Substitutions in a minibinder for SUS1

The target, transcription and mRNA export factor SUS1, has the sequence: MSQQANTFKSIVDQKLIKSGEKDKLKELLRTRLVESGWRDDLKALCKEVIQAKGIETLTVEELVQEITPKGRAMVPDTVRAEVLQRIRRALVDQND

The starting binder, 86 residues long, has the sequence: DAEEAFEKLKEIIREARKEVKKEFRKELRKTGGKDPEKARKKIRKKEAKKLAKKIFDNEDFIEAAPERPLEFLLKELEELEEEEEE

Predicted structure:
Amino acid sequence: MSQQANTFKSIVDQKLIKSGEKDKLKELLRTRLVESGWRDDLKALCKEVIQAKGIETLTVEELVQEITPKGRAMVPDTVRAEVLQRIRRALVDQND
Amino acid sequence: DAEEAFEKLKEIIREARKEVKKEFRKELRKTGGKDPEKARKKIRKKEAKKLAKKIFDNEDFIEAAPERPLEFLLKELEELEEEEEE
Repeated sequence: MSQQANTFKSIVDQKLIKSGEKDKLKELLRTRLVESGWRDDLKALCKEVIQAKGIETLTVEELVQEITPKGRAMVPDTVRAEVLQRIRRALVDQND
Repeated sequence: DAEEAFEKLKEIIREARKEVKKEFRKELRKTGGKDPEKARKKIRKKEAKKLAKKIFDNEDFIEAAPERPLEFLLKELEELEEEEEE
């Protein structure tokens, strides 16, 4: 188990917030996901989960739990790589 | 923001449940009470489509949607840094 990993994530997140890069990254990701059709694909997945679970029994927690890992997996490799590259660049530039 | 989006989602689901009941009763009246399971299945399909559209057309959910993949990517970067240890 890496306890340093939790501290690293917190430090990176704060650096991205302070520099305004977190907002830029969210916008980049949103744009690329829309362009790839990710949003429409996720909406279709959401419909299927709602149908399978049934509106009468569905909870918000169940919906999120079903959708989140699949939505993460549906992110195109090119988008993921671009965002990761941008994060690394933002961290290096911040140190300068 | 995430808490606001979560509470709004609960309200949307609650309203969808009310709509399911209302539309199911309408469908039963149309068929004279015959085959209520078919009516229930039809209404569930219709209302699930509407609910999914409502969730993903809501601007608050659109604003929050990229955050989940971003959190995962930050964790992925974290794991790569641990492996490199240079």

The site spans several target helices and a loop around Ile55, mixing hydrophobic and charged side chains. Every structure and outcome here is computed, and none is measured. The starting binder has no reliably predicted placement. Each mutant is compared with the parent sequence, the best design so far. Substituted residues are always the binder's, and the residues they touch are the target's.

Problem: Do threonine in place of Ala48 and valine in place of Phe56, both in helix 2, hurt predicted binding?

Solution: No, they help, and this mutant becomes the parent sequence. A credible complex appears, with Thr48 against target Ile50 and Gln51, and Val56 against Lys43 and Cys46. This comparison alone cannot divide the credit.

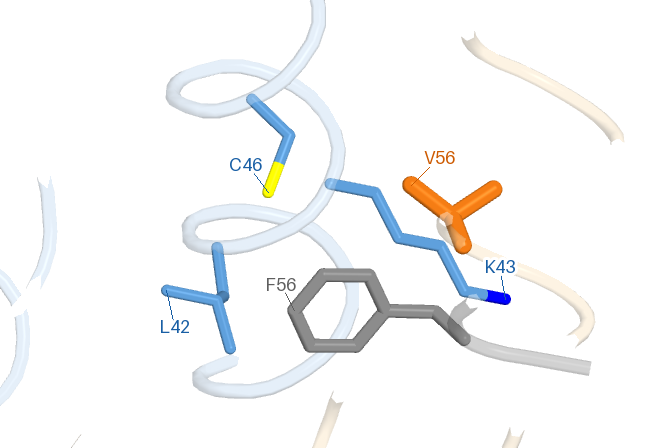
Valine in place of Phe56 near Leu42, Lys43 and Cys46, with the old side chain gray, the new one orange and target residues blue. These views use one predicted model apiece and draw its polar contacts as dashes; some don't hold up in repeat predictions, and the text doesn't count them.

Problem: A colleague expects weaker binding with phenylalanine back in place of Val56. Is that the prediction?

Solution: Yes, far weaker. The fit against target Lys43 and Cys46 gives way to no dependable pose, so Thr48 alone is insufficient. The ring is probably too bulky here.

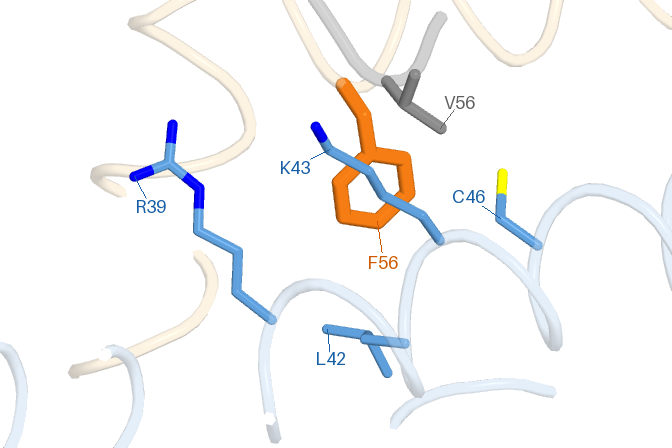
Phenylalanine in place of Val56, with target Arg39, Leu42, Lys43 and Cys46.

Problem: Does leucine in place of Lys10, in helix 1, make a weaker or stronger predicted partner?

Solution: Much weaker, it appears. Lys10 rests against target Val60, which ought to suit leucine too, yet the model can no longer place the binder. The contacts do not explain this.

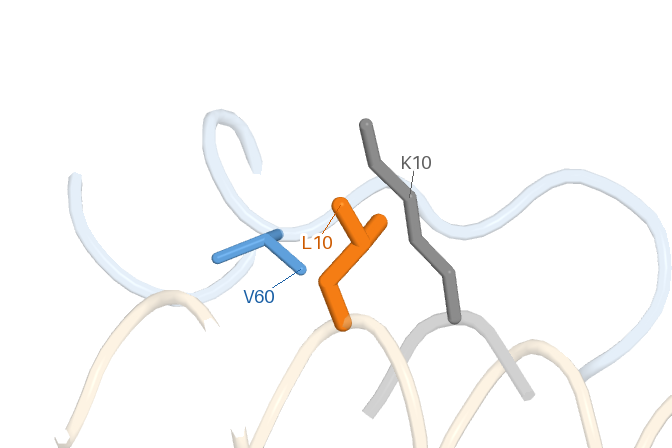
Leucine in place of Lys10, with target Val60.

Problem: Do histidine in place of Arg17 (helix 1) and tryptophan in place of Leu51 (helix 2) hurt predicted binding?

Solution: No, it is essentially unchanged, and the parent sequence stays. Arg17 hydrogen-bonds to the target backbone at Ile55, Glu56 and Leu58. Histidine keeps the bonds to Ile55 and Leu58 and leans on Glu56, while tryptophan, like leucine, covers Ile55. Each seems to preserve its predecessor's role.

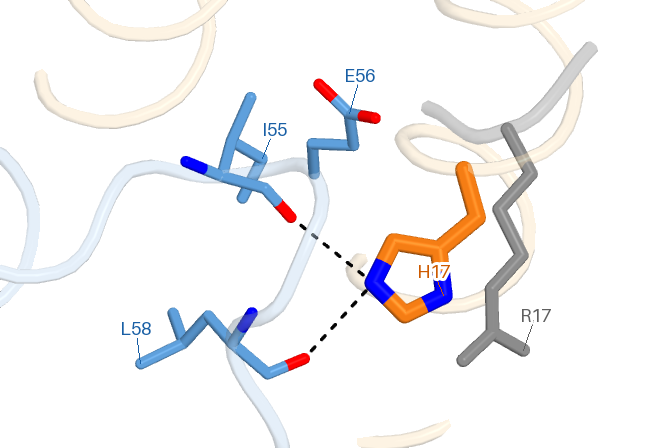
Histidine in place of Arg17, old binder overlaid, with target Ile55, Glu56 and Leu58.

Problem: Is a colleague right to expect poorer binding with methionine in place of Phe61 and valine in place of Glu78, both in helix 3?

Solution: Yes, predicted binding falls. Val78 keeps glutamate's contact with target Lys9 and adds Phe8, but Met61 finds no lasting partner where the ring met Leu63 and Ile67. That lost hydrophobic contact is a plausible cause, though it is not isolated.

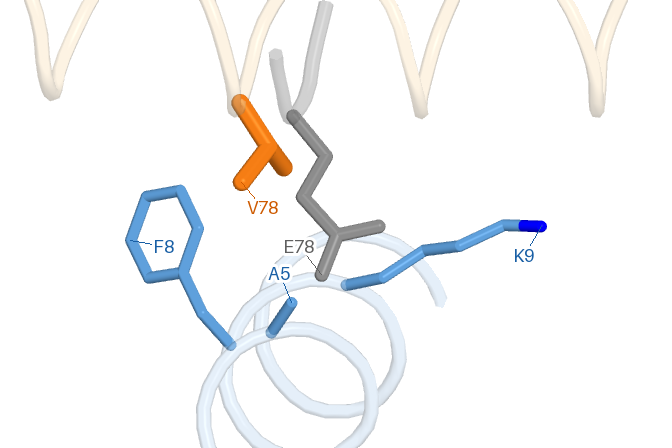
Valine in place of Glu78, with target Ala5, Phe8 and Lys9.

Problem: Is the mutant with tyrosine in place of Phe61 predicted to be weaker or stronger?

Solution: Far weaker, with no trustworthy pose. Tyrosine adds only a hydroxyl, which presumably sits badly among the hydrocarbon side chains of target Leu63 and Ile67.

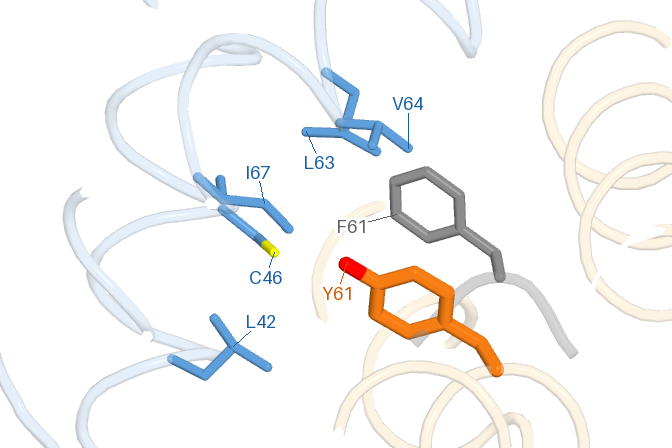
Tyrosine in place of Phe61, with target Leu42, Cys46, Leu63, Val64 and Ile67.

Problem: Does tyrosine in place of Val56 hurt predicted binding?

Solution: Yes, severely, and the binder loses its defined position. Both aromatic residues tried here behave alike, suggesting little room beside target Lys43 and Cys46.

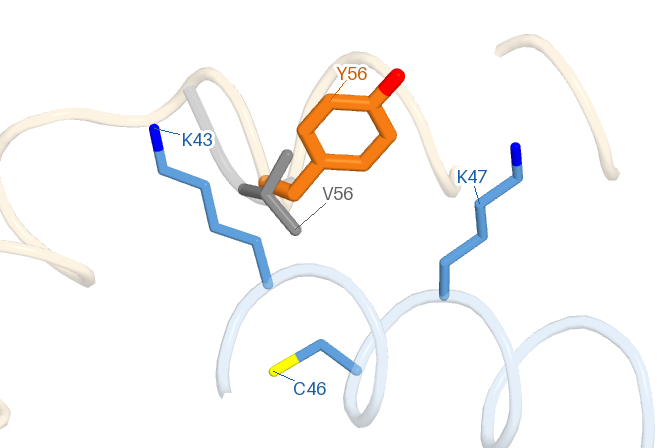
Tyrosine in place of Val56, with target Lys43, Cys46 and Lys47.

Problem: Would you share a colleague's expectation of poorer binding with tryptophan in place of Ala16 (helix 1) and glutamine in place of Glu59 (helix 3)?

Solution: The prediction does, by a wide margin, and no convincing complex remains. Ala16 lies against target Ile55, where tryptophan may not fit, while Glu59 grazes Arg39, whose charge glutamine cannot balance. Either could be responsible.

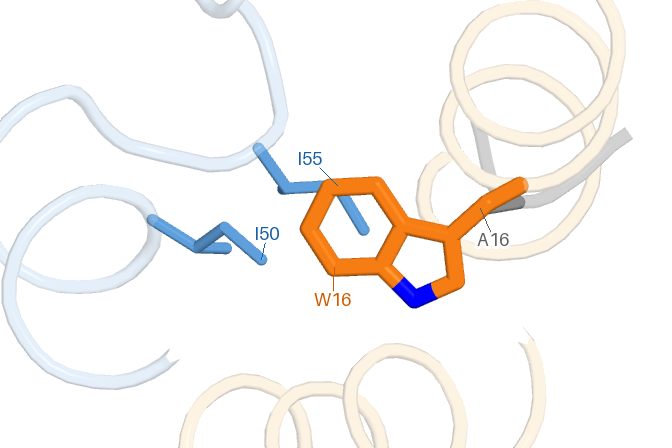
Tryptophan in place of Ala16, overlaid on the parent sequence's pose, with target Ile50 and Ile55.

Problem: Does leucine in place of Ile13, in helix 1, weaken or strengthen the modelled interaction?

Solution: It weakens it. Isoleucine nestles against target Leu58, whereas leucine only brushes Ile55, Leu58 and Val60. Binder Ala16 also loses touch with target Ile55. As the two residues are isomers, shape seems to matter.

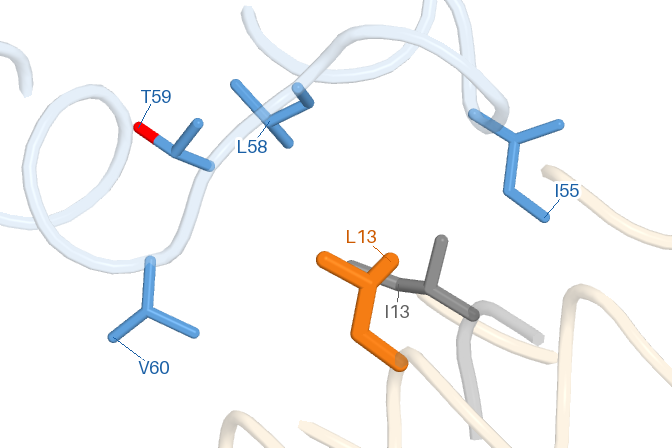
Leucine in place of Ile13, with target Ile55, Leu58, Thr59 and Val60.

Problem: Does methionine in place of Ala65, in helix 3, hurt predicted binding?

Solution: No, it helps, and Met65 joins the parent sequence. Alanine makes no consistent contact, while methionine reaches target Leu42 and Ile67. Its long, flexible side chain probably fills unused hydrophobic space.

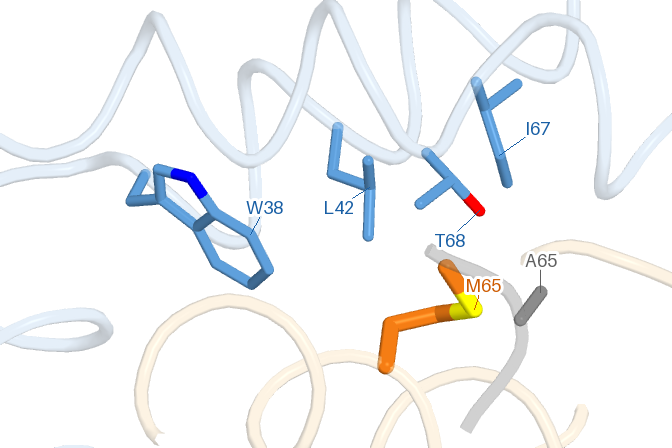
Methionine in place of Ala65, old binder overlaid, with target Trp38, Leu42, Ile67 and Thr68.

Problem: My colleague expects threonine in place of Pro66, in helix 3, to bind more poorly. Do you agree?

Solution: No, it is predicted to bind more strongly, and Thr66 is kept. Proline skims target Leu29, Leu33 and Trp38. Threonine settles against Trp38, and binder Met65 now reaches target Val64. Removing proline may also relax the backbone.

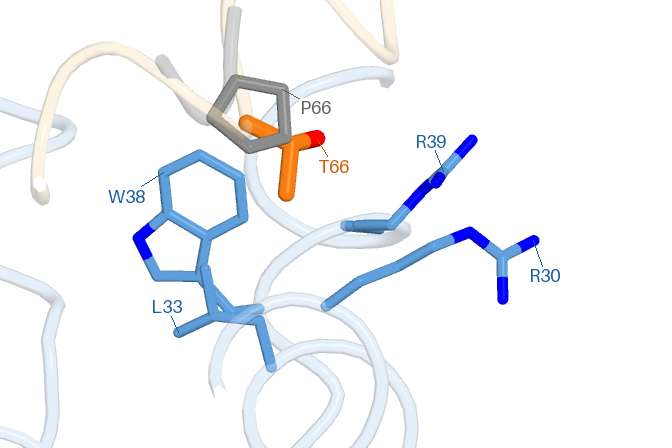
Threonine in place of Pro66, with target Arg30, Leu33, Trp38 and Arg39.

Problem: With phenylalanine in place of Arg17 and glutamine in place of Arg44 (helix 2), is the predicted partner weaker or stronger?

Solution: Weaker, and its pose shifts. Phe17 meets target Leu58, Thr59, Val60 and Leu63, but its ring cannot replace arginine's hydrogen bonds to the loop backbone. Gln44 gives up a salt bridge to target Glu56, which binder Arg40 takes over. Either polar loss may contribute.

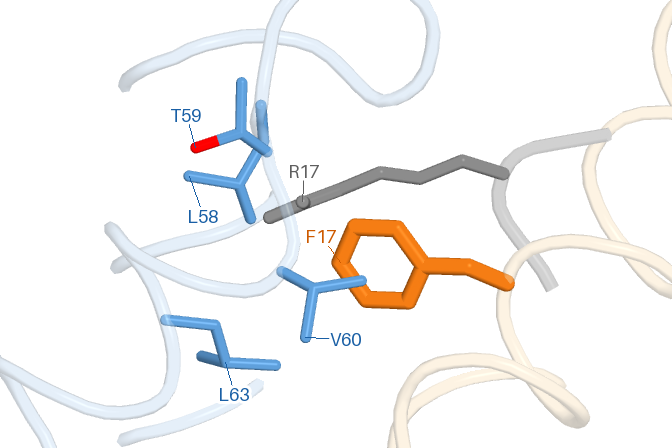
Phenylalanine in place of Arg17, old binder overlaid, with target Leu58, Thr59, Val60 and Leu63.

Problem: Do aspartate in place of Glu67 and glutamine in place of Phe72, both in helix 3, hurt predicted binding?

Solution: No, it holds about level, and neither is kept. Glu67 hardly reaches target Lys26, whereas Asp67 forms a salt bridge with Arg30. Gln72 retains little of the ring's contact with Thr68 and Arg72. Gain and loss may cancel.

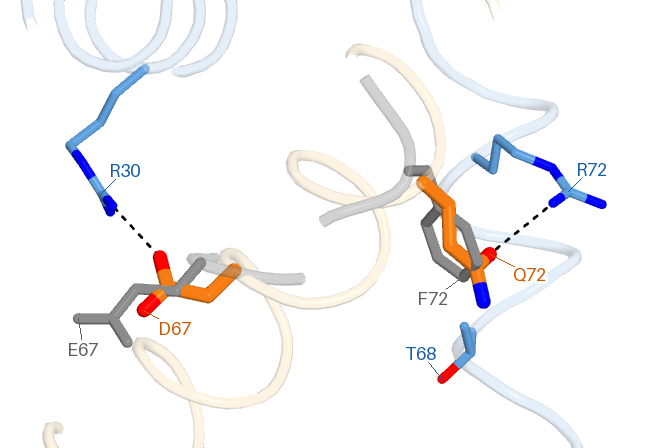
Glutamine in place of Phe72 and aspartate in place of Glu67, old binder overlaid, with target Arg30, Thr68 and Arg72.

Problem: Is a colleague right to expect poorer binding with alanine in place of Leu77, in helix 3?

Solution: No, predicted binding improves, and Ala77 enters the parent sequence. Leucine touches target Ile87 and Arg88, and alanine only Ile87. However, binder Glu76 and Leu80 now meet target Leu84 and Arg88 respectively, and binder Glu78 moves from target Ala5 and Phe8 to Val12. The smaller residue may let the helix seat better.

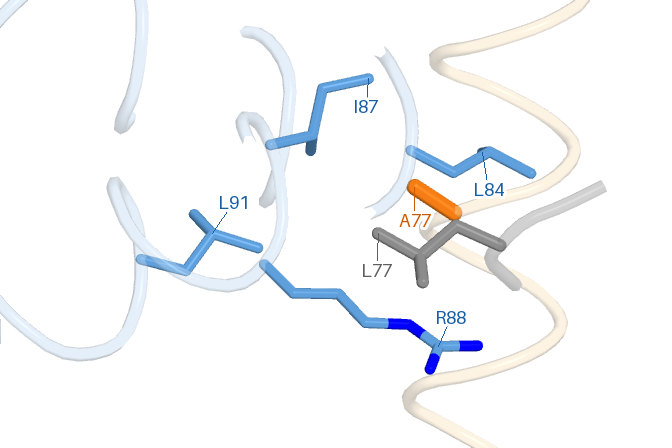
Alanine in place of Leu77, with target Leu84, Ile87, Arg88 and Leu91.

Problem: Does phenylalanine in place of Leu73, in helix 3, give weaker or stronger predicted binding?

Solution: Apparently neither, so leucine stays. The ring keeps target Arg80 and Val83 and exchanges Leu84 for Val75, seemingly an even hydrophobic trade.

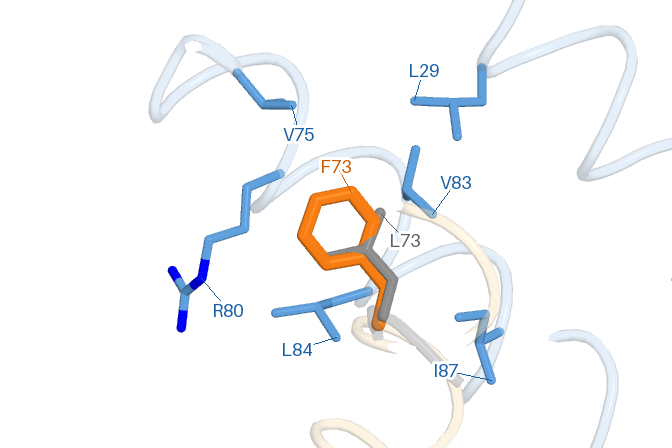
Phenylalanine in place of Leu73, with target Leu29, Val75, Arg80, Val83, Leu84 and Ile87.

Problem: Does alanine in place of Leu9, in helix 1, hurt predicted binding?

Solution: No, it is about the same, and leucine is retained. Contact with target Val60 fades, but binder Leu51 and Phe61 pick up target Ile50 and Val64 respectively, perhaps compensating.

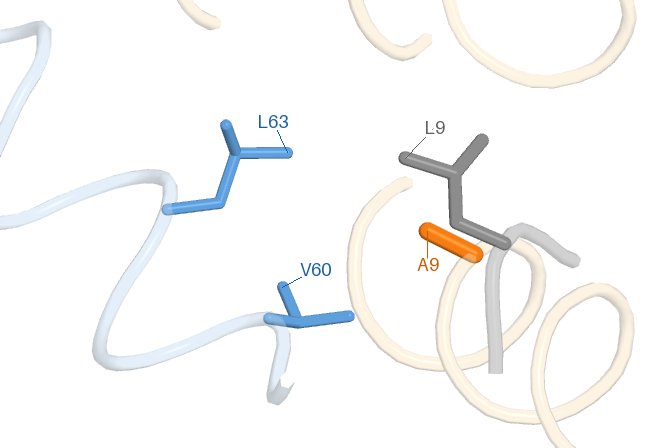
Alanine in place of Leu9, with target Val60 and Leu63.

Problem: A colleague expects poorer binding with arginine in place of Phe6 (helix 1) and phenylalanine in place of Leu73. What do you think?

Solution: The prediction supports the colleague. Phe73 behaves as it does alone, where it is neutral, which points to Arg6. Arginine keeps target Val60 and gains a salt bridge with Glu61 but loses Val64, so the ring's hydrophobic cover seems more valuable.

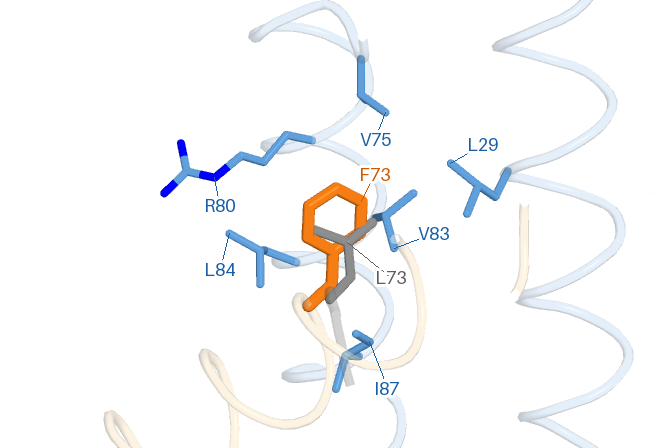
Phenylalanine in place of Leu73, with target Val75, Arg80, Val83 and Leu84 among those drawn.

Problem: Do tryptophan in place of Lys10 and methionine in place of Glu81 (helix 3) make a weaker or stronger predicted partner?

Solution: Neither, it appears, and the parent sequence stands. Trp10 keeps target Val60 and adds Thr59, while Met81 meets Leu91 as glutamate does. Lysine's charge is thus dispensable in this setting, leaving the leucine result at position 10 unexplained.

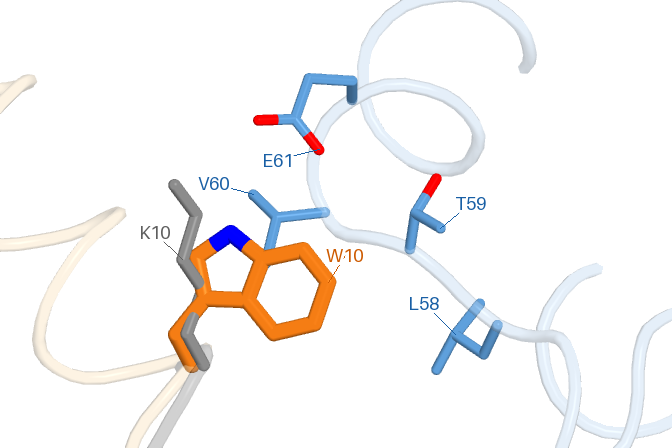
Tryptophan in place of Lys10, with target Leu58, Thr59, Val60 and Glu61.

Problem: Does asparagine in place of Leu51 hurt predicted binding?

Solution: Yes, it does. Asparagine still touches target Ile55, but binder Val20 loses that residue, and binder Ile13 slips from target Leu58 to Ile55. Since tryptophan is tolerated alongside His17, the position probably needs a sizeable hydrophobic side chain.

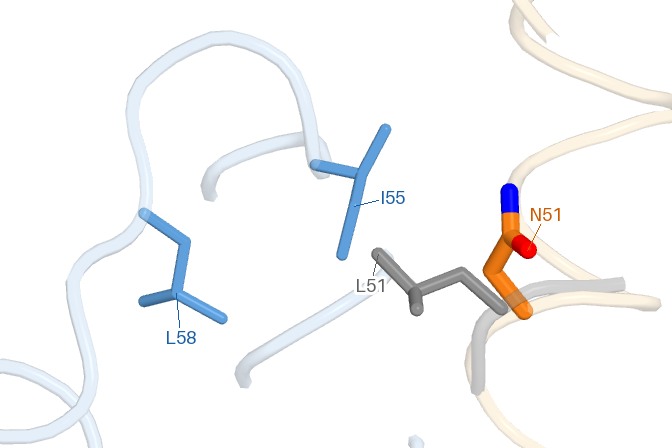
Asparagine in place of Leu51, with target Ile55 and Leu58.

The best design carries Thr48, Val56, Met65, Thr66 and Ala77. It has a confidently modelled interface and is predicted to bind far better than the start. Its sequence is: DAEEAFEKLKEIIREARKEVKKEFRKELRKTGGKDPEKARKKIRKKETKKLAKKIVDNEDFIEAMTERPLEFLLKEAEELEEEEEE

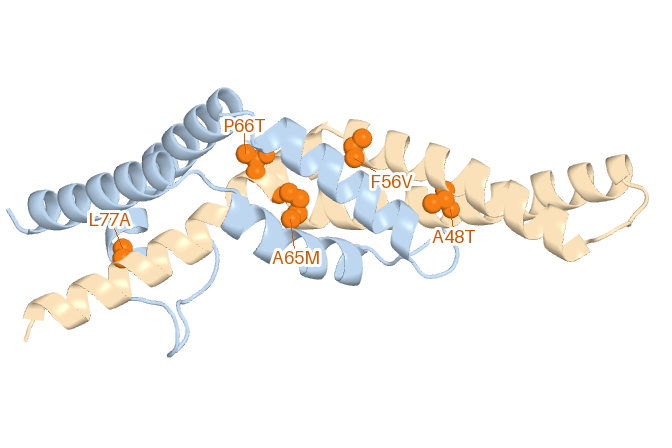
The whole final complex, with the target pale blue, the binder pale orange and side chains that differ from the start as orange spheres.

What does SUS1 want from a binder? Around target Ile55 to Val64, the predictions favor hydrophobic cover from binder Phe6, Ile13 and Leu51. They also appear to favor a hydrogen-bond donor at binder position 17 for the loop backbone and Arg44 opposite target Glu56, although those polar residues are only changed in pairs. In the middle of the interface they favor compact Val56 beside target Lys43, Phe61 against Leu63, Met65 reaching Leu42 and Ile67, and Thr66 against Trp38. Further along, they favor little Ala77 against target Ile87. In the final model, binder Glu59, Glu63, Glu76 and Glu84 also pair with basic target residues, a role not tested singly.

The predictions argue against aromatic rings at binder position 56, tyrosine at 61, leucine at 10 or 13, arginine at 6, asparagine at 51, and tryptophan at 16 combined with glutamine at 59. Positions 9 and 73 look more forgiving. Overall, they favor side chains sized to the available space, which can mean a smaller residue as readily as a larger one.